User: The target is a mobile element-associated protein from Staphylococcus.

Target sequence: MSVIQLENDTQVSVVWYGNEKSTSFKNFSQPKWSELISRLSIPQNNINKYARGTAVYGDLSNGVDDKGNEYRKYRNNDNVLYRDVLVLDYDDEDDLNMLHKSIKSELEGFAWFWHTTFRHTNESPRIRLYVPLSERISANEYRAYVRTLAQKIACKIDEGSYQPSRAMALPVRKSNESPFEFHFNDAAILDKSTLKEWAKLFNITIQTTSKPKFEKRDSSHWGR

Starting minibinder: MIKIKVEYDPETRTATLRYYARNKNGEPLSEEERQELGVRLLMLIKELQDKYGDVKYFETDEIE

This is the structural model for those sequences.
Amino acid sequence: MSVIQLENDTQVSVVWYGNEKSTSFKNFSQPKWSELISRLSIPQNNINKYARGTAVYGDLSNGVDDKGNEYRKYRNNDNVLYRDVLVLDYDDEDDLNMLHKSIKSELEGFAWFWHTTFRHTNESPRIRLYVPLSERISANEYRAYVRTLAQKIACKIDEGSYQPSRAMALPVRKSNESPFEFHFNDAAILDKSTLKEWAKLFNITIQTTSKPKFEKRDSSHWGR
Amino acid sequence: MIKIKVEYDPETRTATLRYYARNKNGEPLSEEERQELGVRLLMLIKELQDKYGDVKYFETDEIE
């Protein structure tokens, strides 16, 4: 099977879900970035946005719901083991050309891919941007680094993009006549040291989300 | 049968690729066949993007 040839490639991690529900785990795989963008660049025609399911670009642990039922790769922020692709949604953009120019200039020299999403129209542009990483990052690092990239691009991001466990629908369009486009850059895979440098430039710090057991509000027990 | 049409708009610096494909029996391609053809078209799209800039593409039911 043919796959796009890239000068710069890496392995990434994907949890595939059957639909948008947190319990709908289907598969886990670690494709090459070239294989992933080849798959993402070809939309399925369907009236159902979730006809191809959803994905989280990283890995998650198993988990237990409120009733004690166990699920594989149970999707919530606490179960995210790591991410290795930053994913940013832009769903309230007035000017797609300006967004595209900003992405090209601010991520010059780095690999990226974006495609239009299911509700995209020429009058209401909507895209999803993917930036592969050479290293795995934690959920807390993911929150900080997606915010860092959003600040760098300086366009209106959908703030749900900051959630480490947010599942993203695979590309579907309603028919051949529905607009769909994609763009990519074949360049260096973004590394953690560069992200740290950018985060410092924008005064963004990595926040821990852990907190001590409730019974008391004694901050001396929060982990350091 | 495969028909490909590429149009270039110099004002937007964008190439638009439209393609039409049918199997030997004149039927629409299977999903597997579409995916295989799509990867080959992606290679062409990369070449066009490297040379001219942005590329859009459409699978179509009709092309002259």

Advisor: Every structure and binding effect here is predicted by computation, with nothing measured.

User: What binding outcome is expected for the binder mutant G38A/D54G/E59Q?

Advisor: It is predicted to be comparable to the start, which remains the parent, the best design so far. Position 38 lies in the binder's helix, and 54 and 59 in its third strand. Neither design docks reliably, so contacts offer no explanation.

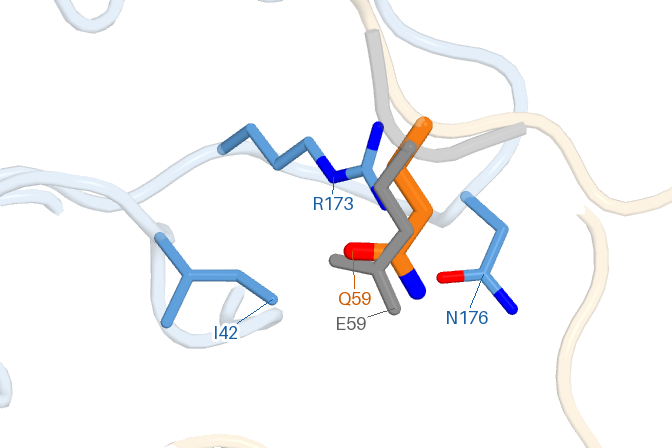
E59Q near target I42, R173 and N176, with the old binder laid onto the new pose (old side chain gray, new orange, target residues blue). Dashes in these pictures mark polar contacts in a single prediction; a bond that most other predictions lack is treated as absent in the text.

User: What is the net effect of L42R?

Advisor: A predicted loss in binding. A hydrophobic helix residue becomes charged, which could hurt if it needs to be buried, but both poses are uncertain.

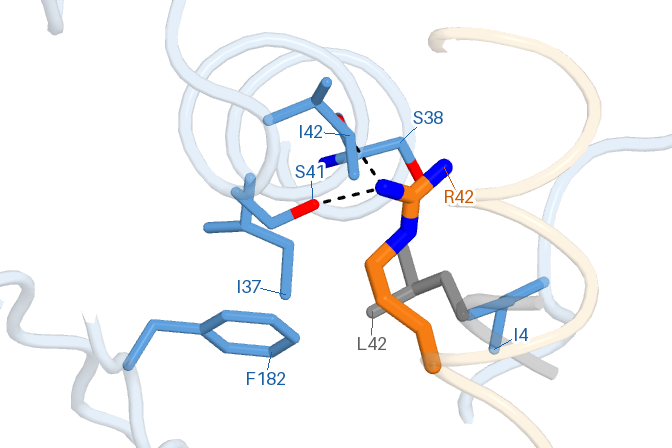
L42R with target I4, I37, S41 and F182.

User: Is L42F/Q49K the better binder?

Advisor: No, it is predicted to be worse. The helix gains an aromatic ring and a positive charge, yet still finds no dependable placement, leaving the cause unclear.

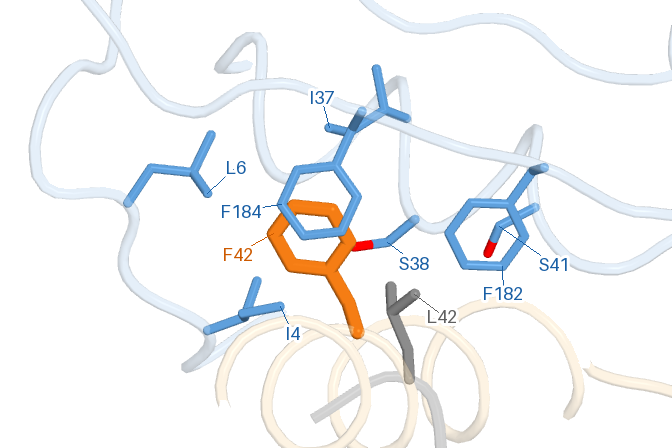
L42F with target I4, I37, F182 and F184.

User: Does I45A retain less affinity than the parent?

Advisor: No, it is predicted to hold more, and it becomes the parent. A credible pose now emerges, with A45 on the helix just brushing target F184. Trimming the branched side chain probably lets the helix settle against the target.

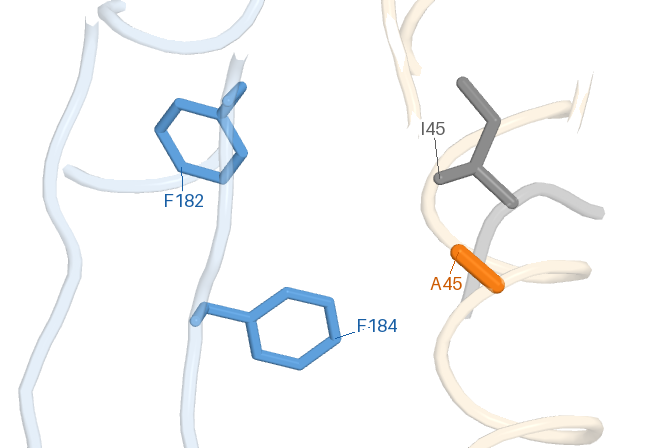
I45A with target F182 and F184.

User: Tighter or looser binding after A45F?

Advisor: Looser, in the prediction. The light contact with target F184 gives way to an uncertain pose. Alanine beats both isoleucine and phenylalanine, suggesting there is little room here.

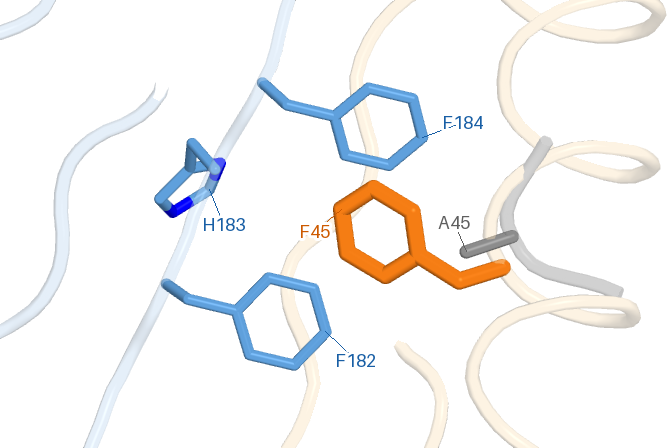
A45F with target F182, H183 and F184.

User: How is G38M expected to compare with the parent?

Advisor: Binding is likely impaired. G38 on the helix grazes target I42, and with methionine the pose becomes unreliable. A long side chain may obstruct that close approach.

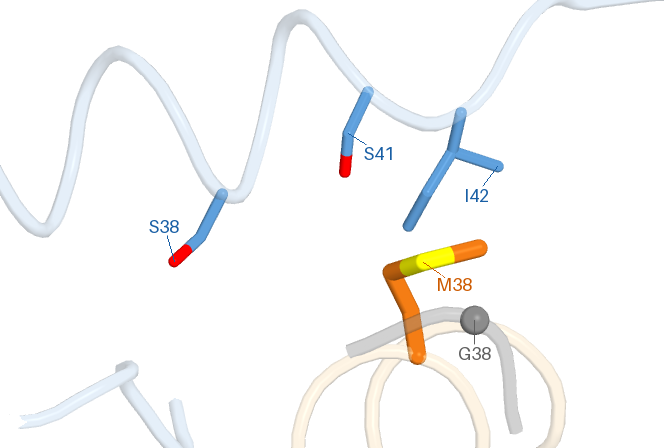
G38M with target S38, S41 and I42.

User: What is the net effect of R34P/E36D/E59D?

Advisor: A predicted loss, with no trustworthy pose. In the parent's helix, R34 hydrogen-bonds to the backbone of target P43, and E36 to target S2. On the strand, E59 forms a salt bridge with target R173. Proline may distort the helix and the shorter aspartates may fall out of reach, but their effects cannot be separated.

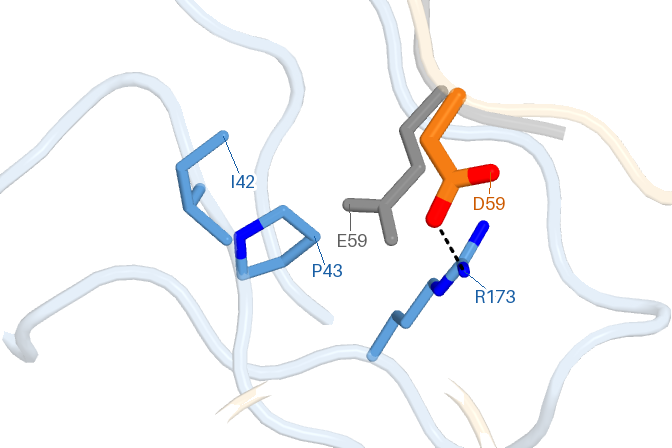
E59D with target I42, P43 and R173.

User: Does L42D/E59K make a better binder?

Advisor: No, it is predicted to be far worse, and docking becomes uncertain. The parent's L42 nestles among target I4, I37, S41, F182 and F184, a largely hydrophobic pocket where aspartate would be costly to bury. Lysine at 59 would also turn attraction to target R173 into repulsion. Either could contribute.

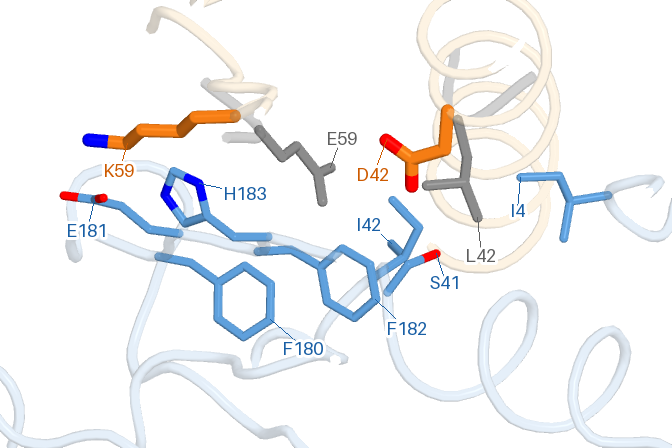
L42D/E59K laid onto the parent's pose, with target I4, S41, F180 and F182.

User: Does V39S/K46W retain less affinity?

Advisor: Yes, far less is predicted, with no settled pose. On the parent's helix, V39 rests against target M1, S2, V3 and S38, while K46 lies along target I4, L6 and F184 and pairs with D186. Serine offers less hydrophobic surface, and tryptophan adds bulk while giving up the salt bridge.

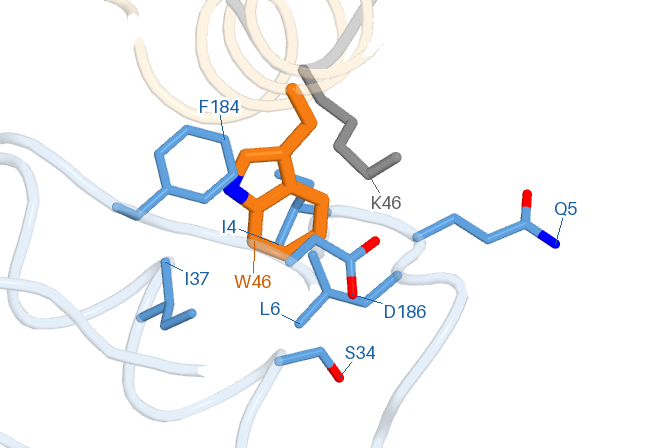
K46W laid onto the parent's pose, with target I4, L6, F184 and D186.

User: Tighter or looser after S30N/D54R/Y57L?

Advisor: Much looser by prediction, and the pose is doubtful. In the parent, loop residue S30 has no lasting target contact, D54 forms a salt bridge with target K104, and Y57 pairs backbone to backbone with target F182. Charge reversal at 54 is a plausible cause, though it is not isolated.

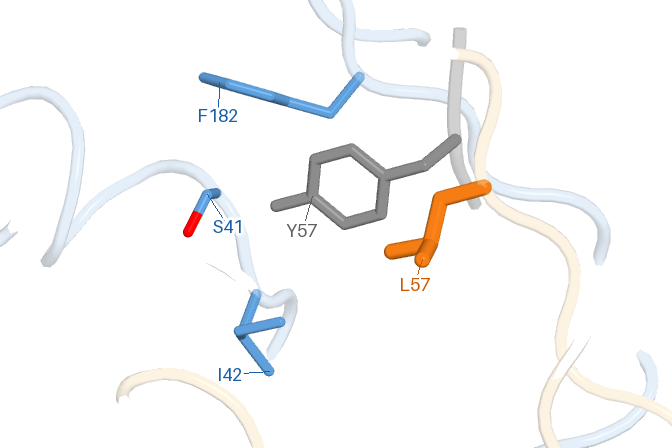
Y57L laid onto the parent's pose, with target S41, I42 and F182.

User: What outcome is expected for M43N/Y57L/E59Q?

Advisor: A large predicted improvement, making this the parent. On the helix, M43 lay against target S2, V3 and I4, whereas N43 hydrogen-bonds to the backbone of target Q5. L57 keeps tyrosine's backbone pairing and packing with target F182. Q59 gives up the salt bridge but hydrogen-bonds to target N45 and R173 and pairs with the backbone of F180, apparently extending the strand pairing. Binder Y19 also gains contact with target I42, and binder R22 with target N176.

No single substitution can take the credit, but Y57L evidently can be tolerated, despite appearing in the previous mutant.

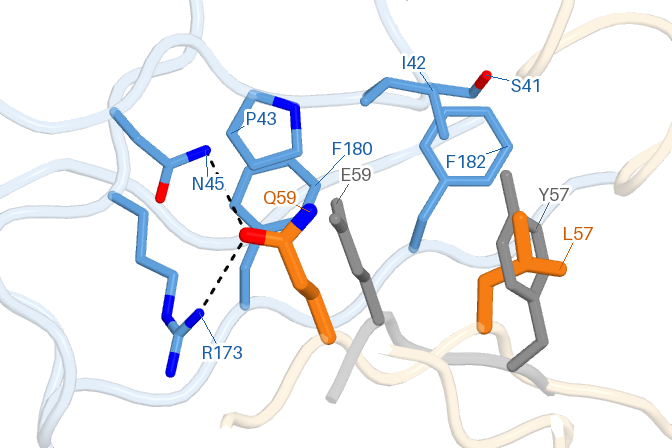
E59Q and Y57L with target N45, R173, F180 and F182.

User: What is the net effect of Y19W/R22M?

Advisor: A predicted loss. Both sit on the binder's second strand. Y19 leans on target I42, which tryptophan only skims. M22 removes a positive charge near target R173 but also loses the hydrogen bond to target N176. The lost contacts may outweigh any relief from repulsion.

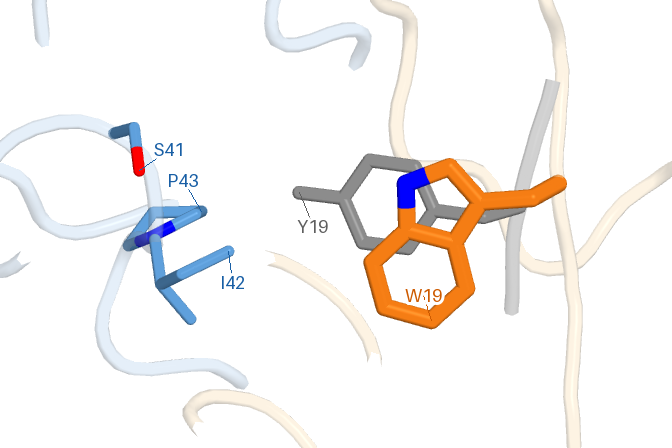
Y19W with target S41, I42 and P43.

User: Is Y19A/Q35R the better binder?

Advisor: No, it is predicted to be far worse. A19 no longer reaches target I42. Q35 on the helix lay against target M1, S38 and R39 and hydrogen-bonded to the R39 backbone, whereas R35 makes only glancing contact with target M1 and I42. Lost packing and repulsion from target R39 may both matter.

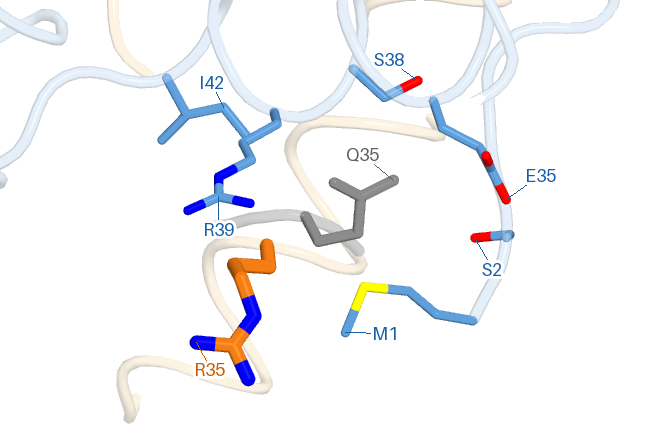
Q35R with target M1, S38, R39 and I42.

User: Does E31T/L57M retain less affinity?

Advisor: Yes, it is predicted to retain less. T31 on the helix loses glutamate's salt bridge to target R39, while M57 keeps leucine's contacts with target F182. Binder K56 also loses its salt bridge to target E181. Weaker charge pairing is a reasonable, unproven explanation.

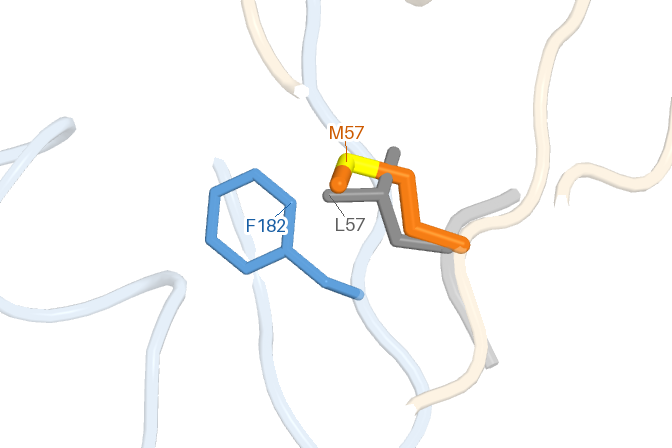
L57M with target F182.

User: Tighter or looser after T14I/Q35I?

Advisor: Tighter, as predicted, so both are carried forward. On the second strand, T14 had no consistent target contact, while I14 rests against target H183. I35 gives up glutamine's hydrogen bond but still lies against target R39. Nearby, the backbone of binder T12 gains a hydrogen bond to target K101. Added hydrophobic contact may explain the gain, though neither substitution is tested alone.

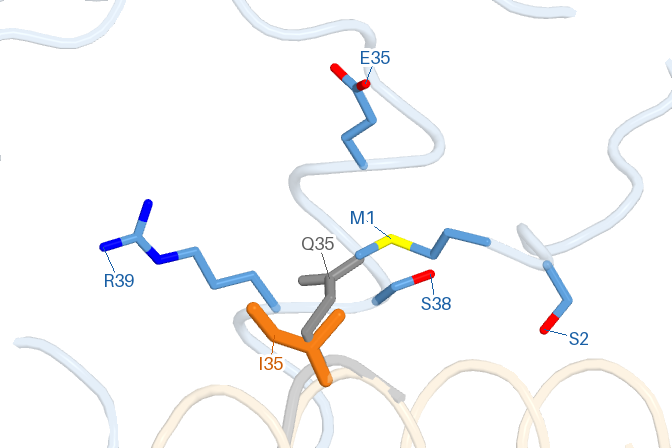
Q35I with target M1, S38 and R39.

User: Which design is best overall?

Advisor: The mutant T14I/Q35I/M43N/I45A/Y57L/E59Q, which has a confidently modelled interface and is predicted to bind far better than the start.

Its sequence: MIKIKVEYDPETRIATLRYYARNKNGEPLSEEERIELGVRLLNLAKELQDKYGDVKLFQTDEIE

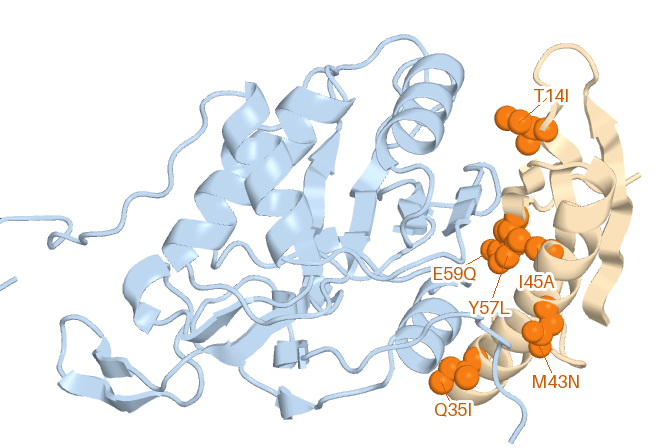
The final complex, with the target pale blue, the binder pale orange and side chains that differ from the start as orange spheres.

User: What does this target want from a binder?

Advisor: The predictions favor a closely seated helix with L42 in the hydrophobic pocket formed by target I4, I37, F182 and F184. The clearest evidence, from single substitutions, supports small residues at binder positions 38 and 45. Alongside the helix, binder L57 and Q59 pair their backbones with target F182 and F180.

The remaining preferences rest on combined substitutions. They favor nonpolar contact from binder I14, Y19, I35 and V39, and hydrogen bonding from binder N43 to the target Q5 backbone. They also favor complementary charges: binder E31 with target R39, binder K46 with target D186, and binder D54 with target K101 and K104.

The changes to avoid are bulk at binder 38 or 45, charge at 42, replacing Y19 with alanine or tryptophan, and positive residues at 35, 54 or 59, which face the target's own positive charges.